Researcher: The target is a Campylobacter beta-lactamase, possibly a single domain of it: MKKTLLLFVVALCAFGGDFEDGLEAYTKADFKTAFDKFSIACEANNGDACTKLGSMYYFSRGVKADKQKAFELFTKACDANSKDGCSSLGGMYKKGESVSADAQKAQELFEKACELKEGYSCSVAGSYYLEKQTPEGFKKAKEFFDKSCSLGDKMGCQFAGDLRRSKRL

The starting binder is a 118-residue nanobody: QVQLVESGGGMVQPGGSLRLSCAASGFTLSVLYLSWVRRAPGKGPEWVSTIFVLLGVTNYADSVKGRFTISRDNAKNTLYLQMNSLKPEDTALYYCAAFDFSDFENHWGQGTQVTVSS

Predicted structure:
Amino acid sequence: MKKTLLLFVVALCAFGGDFEDGLEAYTKADFKTAFDKFSIACEANNGDACTKLGSMYYFSRGVKADKQKAFELFTKACDANSKDGCSSLGGMYKKGESVSADAQKAQELFEKACELKEGYSCSVAGSYYLEKQTPEGFKKAKEFFDKSCSLGDKMGCQFAGDLRRSKRL
Amino acid sequence: QVQLVESGGGMVQPGGSLRLSCAASGFTLSVLYLSWVRRAPGKGPEWVSTIFVLLGVTNYADSVKGRFTISRDNAKNTLYLQMNSLKPEDTALYYCAAFDFSDFENHWGQGTQVTVSS
């Protein structure tokens, strides 16, 4: 019993740290180790690991750039509720990278990232409603900008203030 | 490809005026903050003024309020900074910057030099 518990604790520490080991390797510019560790963690459905791995393909960090692979990995990341994965995927739909540009899909993904508390994505989501130039759109935009601000995104604070000063609410 | 090109800098005596221009191409200016930022010799960047294009809302640093006016010509995709009552401390390299939500990055021009001296 006690030896079995000790082996279980050691095994949990060894496997539970793949994402954290990947982050440490990445910080040291050991991109080969980071890639391997993020791959293991992403296969275990760690959404943030999938996001990091996708970013390595997107920006050519330790691997040859491959935006199609990045798109697949950001999709898996967002499905696993990675806020940064949803934001990155939203960006790809907005720009039409490895997928036909789709503003509605991009908006949905930024709104999901915002729901997952990604502050920058709250400002992006609010901008979609602002662009409608309707009273309902301005009201909705303010809700998103206020949330962005409360999540520590200073740009969201500025947008909320500017919208109030415009007297469009 | 986004491009920003500043012009209108030069040498002027204290109390004088200059009008800076920033020609913008390669993106839609309807959903952007457009800003002027300056960098004096040996100092870091200092924000000067911003316009939220879609709403027409303008903001100014305290050091330039009442002297500088930011404006925009939508038809020409051009940002302006009218600088009046210039002081020696306004001497700096002036950059325009554009924030476009679509690419998550600020875009910067090359800068135009303003020198205020006797």

How does it sit?

Modeller: Every structure and binding effect here is computed by a prediction model, not measured. Numbering is sequential along each chain, without an antibody scheme. The site is mostly helical. The binder's CDR1 touches target Glu131, Phe159 and Asp162, CDR2 covers target Leu130 and parts of the stretch from Phe159 to Arg168, and CDR3 reaches target Lys94, Tyr120, Ser127, Met155 and Phe159. Each variant is compared with its parent, the best design so far.

Researcher: What does N106W do in CDR3?

Modeller: Binder Asn106 has no stable target contact. The variant ranks better and becomes the parent. Tryptophan rests against target Met155, probably burying more nonpolar surface.

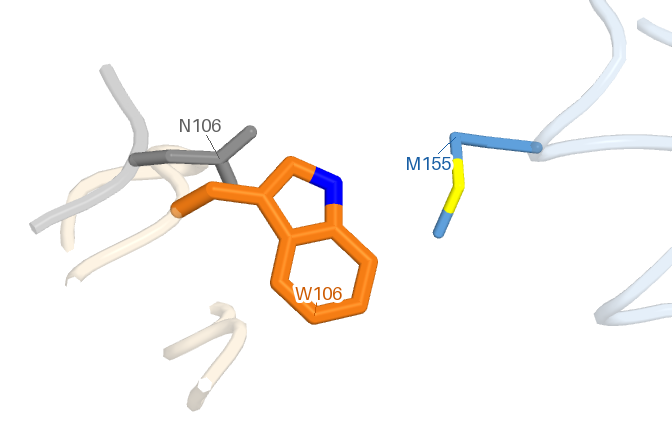
N106W beside target Met155, with the old side chain gray, the new one orange and target residues blue. In every panel, a dashed line is a polar contact in that particular model; the description keeps to bonds found in a majority of the models.

Researcher: And L55F with N59Y, in CDR2?

Modeller: Binder Leu55 touches target Asp162, Leu163 and Ser166, while binder Asn59 hydrogen-bonds to target Asp162 and Arg165. The predicted effect is strongly negative, and no reliable pose emerges. Crowding or lost hydrogen bonds could be responsible.

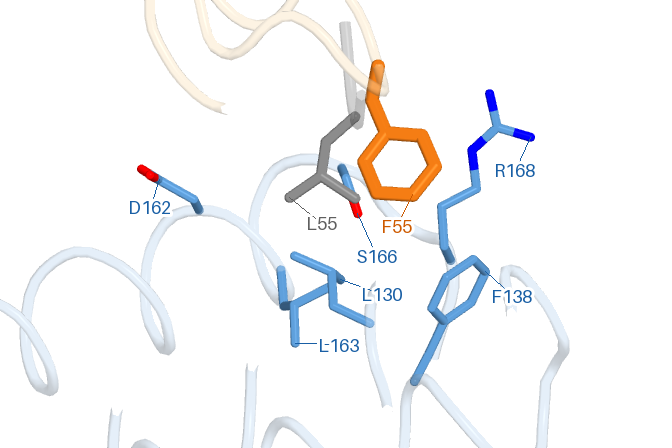
L55F among target Leu130, Asp162, Leu163 and Ser166.

Researcher: What about F52N with F104Y?

Modeller: In CDR2, Phe52 lies against target Leu130, Phe159 and Asp162; in CDR3, Phe104 meets target Tyr120, Ser123 and Val124. This pair ranks worse. Asparagine hydrogen-bonds to target Asp162 and tyrosine to target Asp153, which may not repay the packing they give up.

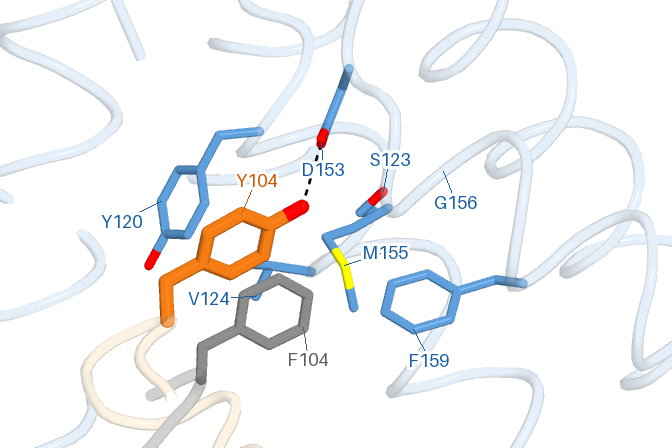
F104Y with target Tyr120, Asp153 and Met155.

Researcher: How does V31Y fare in CDR1?

Modeller: Binder Val31 lacks a consistent contact in this parent. The ranking is essentially unchanged, so the parent stays. Tyrosine reaches target Glu131, apparently adding little.

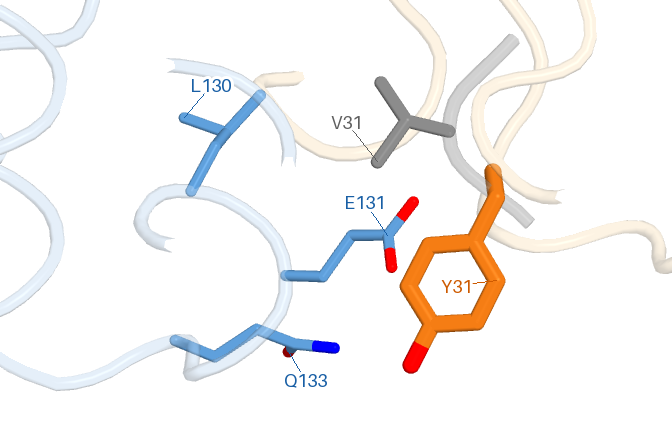
V31Y near target Leu130, Glu131 and Gln133.

Researcher: And F101L in CDR3?

Modeller: Binder Phe101 sits against target Ser127 and Phe159, its backbone hydrogen-bonded to target Lys94. The variant ranks far worse and cannot be placed with confidence. Branched leucine may fit poorly where a flat ring lies.

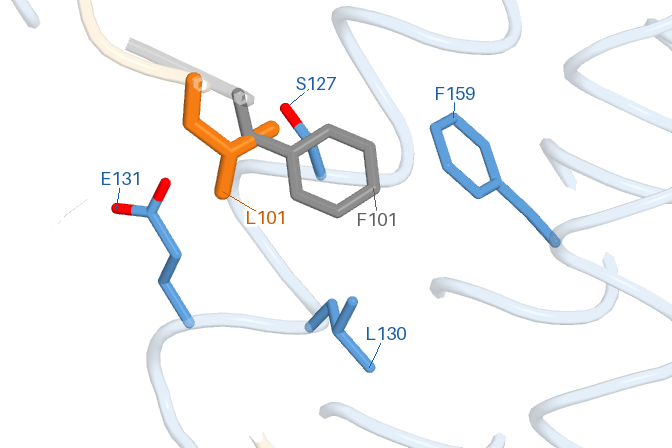
F101L beside target Ser127 and Phe159.

Researcher: What happens with F52Y?

Modeller: Binder Phe52 contacts target Leu130, Phe159 and Asp162. The predicted effect is sharply negative, leaving the pose uncertain. Only a hydroxyl is added, which suggests little room at the ring's tip.

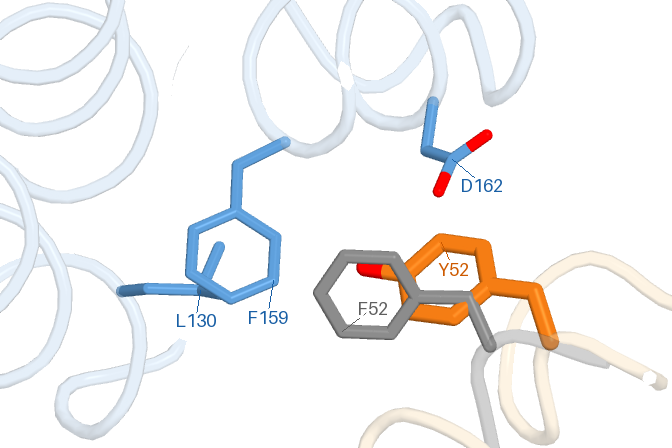
F52Y among target Leu130, Phe159 and Asp162.

Researcher: S30N together with F104M?

Modeller: Ser30 in CDR1 has no regular partner, while binder Phe104 touches target Tyr120, Ser123 and Val124. This ranks much worse, without a dependable pose. Losing the ring may matter, but either substitution could be responsible.

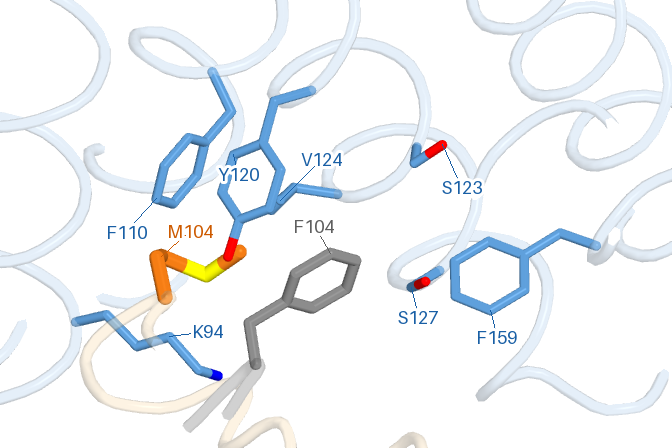
F104M near target Tyr120, Ser123 and Val124.

Researcher: And N59R with F104D?

Modeller: These replace the binder's asparagine bonded to target Asp162 and Arg165, and its ring beside target Tyr120. The predicted effect is large and negative, with no trustworthy placement. Aspartate may be costly to bury, and arginine too long for asparagine's bonds.

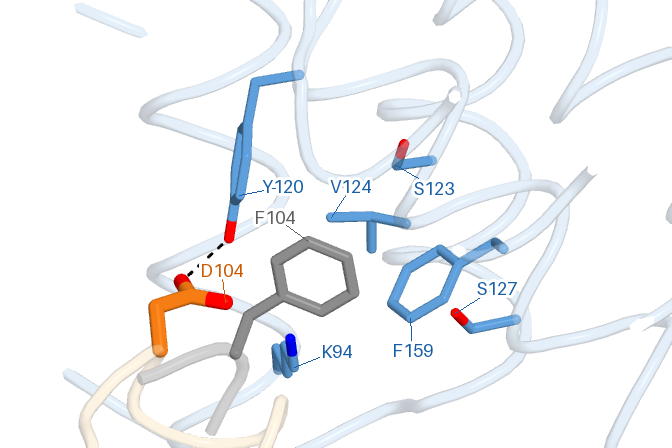
F104D near target Tyr120, Val124 and Phe159.

Researcher: What does S30D do alone?

Modeller: Binder Ser30 makes no lasting target contact. The variant ranks far worse. Aspartate makes none either, while elsewhere the binder gains a contact with target Leu130 and loses some with target Tyr120, Gln133 and Arg165. The contacts do not clearly explain so large a drop.

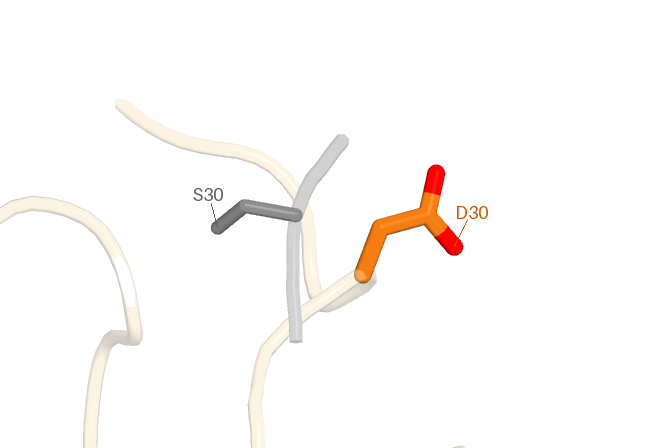
S30D, with the old binder laid onto the new pose and no target residue close enough to draw.

Researcher: How about V31R with F99L?

Modeller: Binder Val31 has no stable partner, and Phe99 in CDR3 touches target Met155 and Phe159. The predicted effect is strongly positive, and both substitutions carry forward. Arginine forms a salt bridge with target Glu131, leucine keeps the ring's partners, and binder Phe104 gains target Met155. Charge pairing is a plausible reason, though neither substitution is isolated.

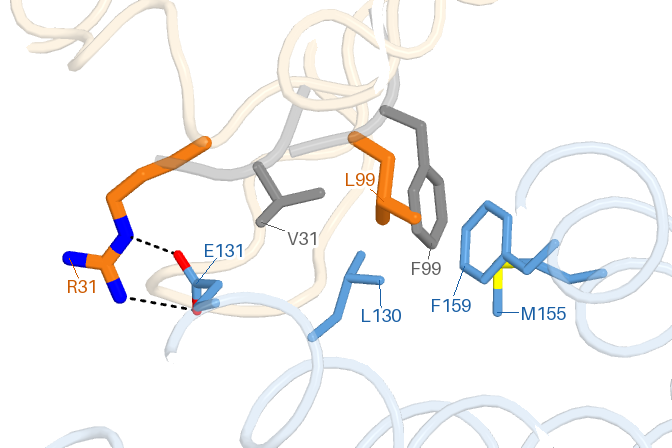
V31R and F99L with target Glu131, Met155 and Phe159.

Researcher: And L32S with D100P?

Modeller: Neither Leu32 in CDR1 nor Asp100 in CDR3 consistently touches the target. The variant ranks better, making it the new parent. The new residues also lack direct contacts, but binder Phe101 gains target Leu130 and binder Glu105 gains target Lys95. The effect may come through loop shape, since proline restricts the backbone, but the two contributions cannot be separated.

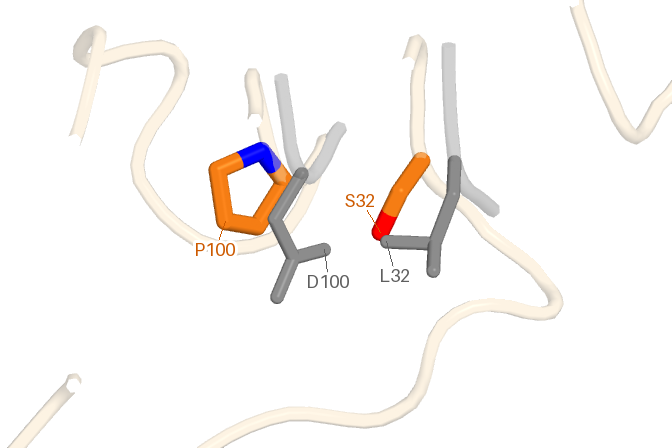
L32S and D100P, with no target residue near enough to show.

Researcher: What about F101N?

Modeller: Binder Phe101 now lies against target Ser127, Leu130, Glu131 and Phe159. The predicted effect is negative. Asparagine hydrogen-bonds to target Ser127 and Glu131, perhaps partly offsetting lost packing against the two nonpolar residues.

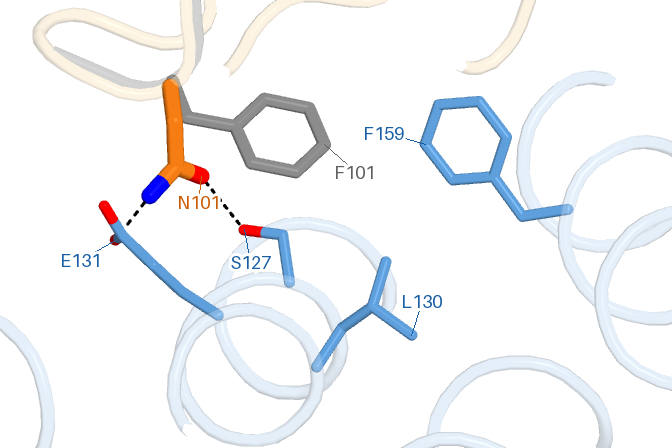
F101N among target Ser127, Leu130, Glu131 and Phe159.

Researcher: F52S combined with F101L?

Modeller: Both binder rings touch target Leu130 and Phe159. The combination ranks much worse. Serine hydrogen-bonds to target Asp162 but reaches neither nonpolar residue, and leucine loses target Ser127 and the backbone bond to target Lys94. The smaller side chains probably leave this patch poorly filled.

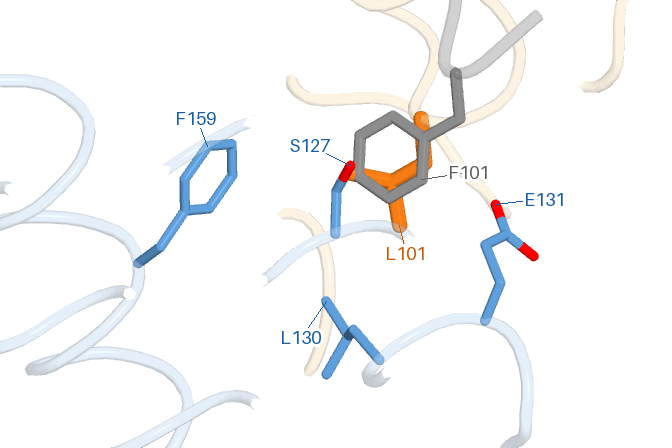
F101L with target Leu130, Glu131 and Phe159.

Researcher: And V57T with D103T?

Modeller: Val57 in CDR2 touches target Asp162, Arg165 and Ser166; Asp103 in CDR3 touches target Lys95. The predicted effect is roughly neutral, and neither is kept. Binder Thr57 retains valine's partners and hydrogen-bonds to target Asp162, while binder Thr103 only grazes the target. Binder Thr58 loses its backbone bond to target Arg165, so gains and losses may cancel.

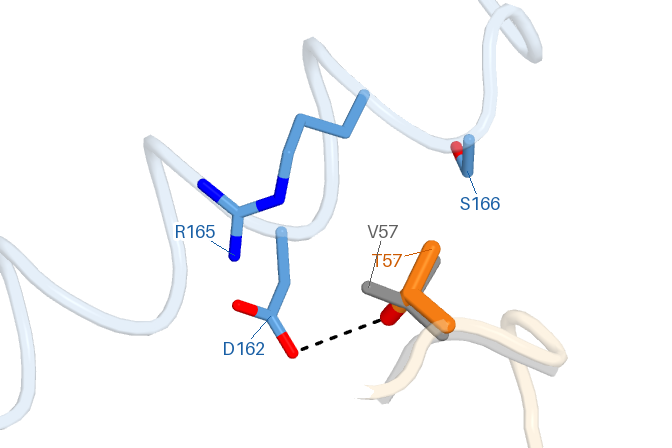
V57T beside target Asp162, Arg165 and Ser166.

Researcher: What do Y33T and V57Y do?

Modeller: Tyr33 in CDR1 rests on target Phe159, and binder Val57 on target Asp162, Arg165 and Ser166. Together the substitutions rank far worse. The new tyrosine hydrogen-bonds to target Arg165, but threonine scarcely reaches target Phe159, and binder Leu54 and Leu55 lose target Leu130. Reduced nonpolar packing is a likely cause.

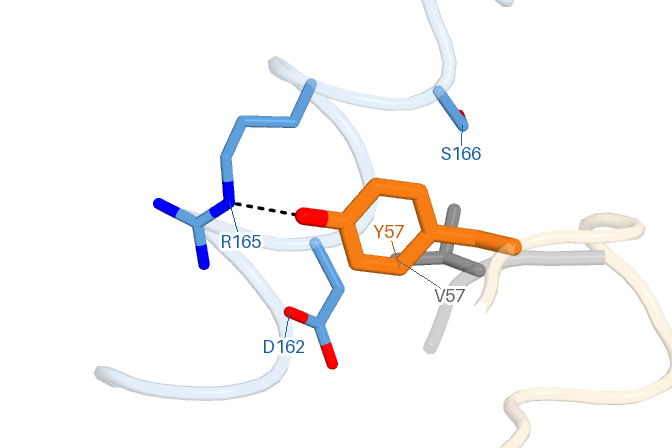
V57Y beside target Asp162, Arg165 and Ser166.

Researcher: And S102K in CDR3?

Modeller: Binder Ser102 only brushes target Lys94. The ranking hardly moves, and the parent stays. The new lysine makes the same glancing contact, suggesting it can point into solvent.

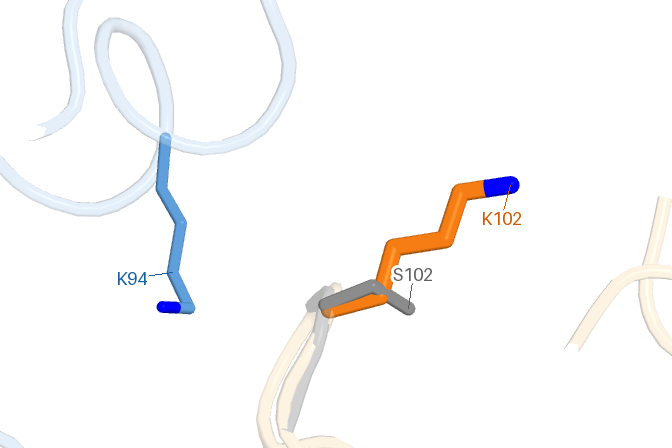
S102K near target Lys94.

Researcher: How about R31E with F104W?

Modeller: Binder Arg31 pairs with target Glu131, and binder Phe104 nestles among target Tyr120, Ser123, Val124, Ser127, Met155 and Phe159. The predicted effect is strongly negative. Glutamate puts like charges together, while tryptophan keeps most contacts, loses target Met155 and hydrogen-bonds to target Ser127. Repulsion probably contributes, and the larger ring may too.

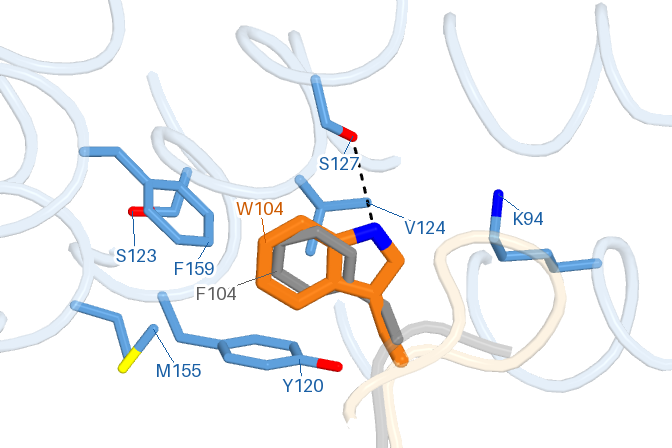
F104W among target Lys94, Tyr120, Ser127 and Met155.

Researcher: And F101W with F104H?

Modeller: Binder Phe101 touches target Ser127, Leu130, Glu131 and Phe159, and binder Phe104 fills the neighbouring site just described. This variant ranks far worse. Tryptophan loses target Leu130; histidine hydrogen-bonds to target Lys94 and Ser127 but loses target Ser123, Met155 and Phe159. The polar bonds seem a poor exchange for that packing.

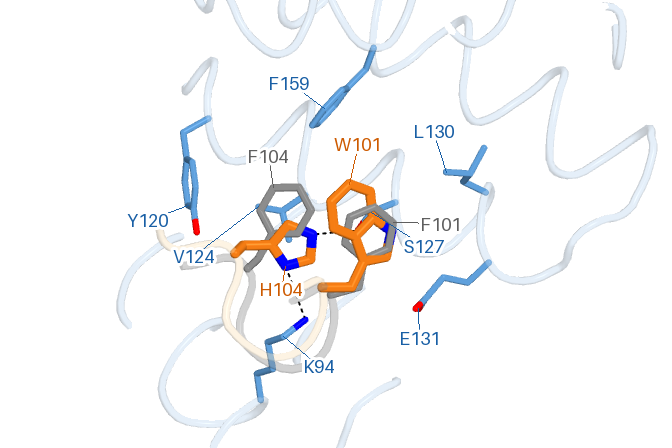
F101W and F104H with target Lys94, Tyr120, Ser127, Leu130 and Phe159.

Researcher: Which design ranks best overall?

Modeller: The one carrying V31R, L32S, F99L, D100P and N106W ranks far better than the start, with a confidently predicted interface. Its sequence is: QVQLVESGGGMVQPGGSLRLSCAASGFTLSRSYLSWVRRAPGKGPEWVSTIFVLLGVTNYADSVKGRFTISRDNAKNTLYLQMNSLKPEDTALYYCAALPFSDFEWHWGQGTQVTVSS

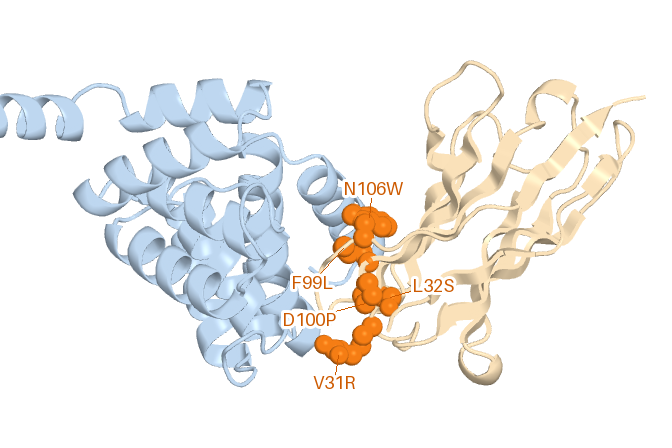
The whole final complex, target pale blue and binder pale orange, with side chains that differ from the start as orange spheres.

Researcher: What does this target want from a binder?

Modeller: The predictions favor close nonpolar packing over target Tyr120, Leu130, Met155 and Phe159, carried by phenylalanines at binder positions 52, 101 and 104, with support from binder Tyr33, Leu54, Leu55 and Leu99. Single substitutions back the choices at 52 and 101, whereas the evidence at 104 comes only from pairs.

Around that core, they favor complementary polar groups: binder Arg31 facing target Glu131, binder Asn59 bonding to target Asp162 and Arg165, and binder Glu105 pairing with target Lys95. The binder's Ser32 and Pro100 are favored as a pair, and so is Trp106 alone, although its contact with target Met155 does not persist in the final model.

They tolerate lysine at binder position 102 and paired threonines at 57 and 103. They disfavor aspartate at 30, probably a negative charge at 31, and reshaping the core rings, even in return for new hydrogen bonds.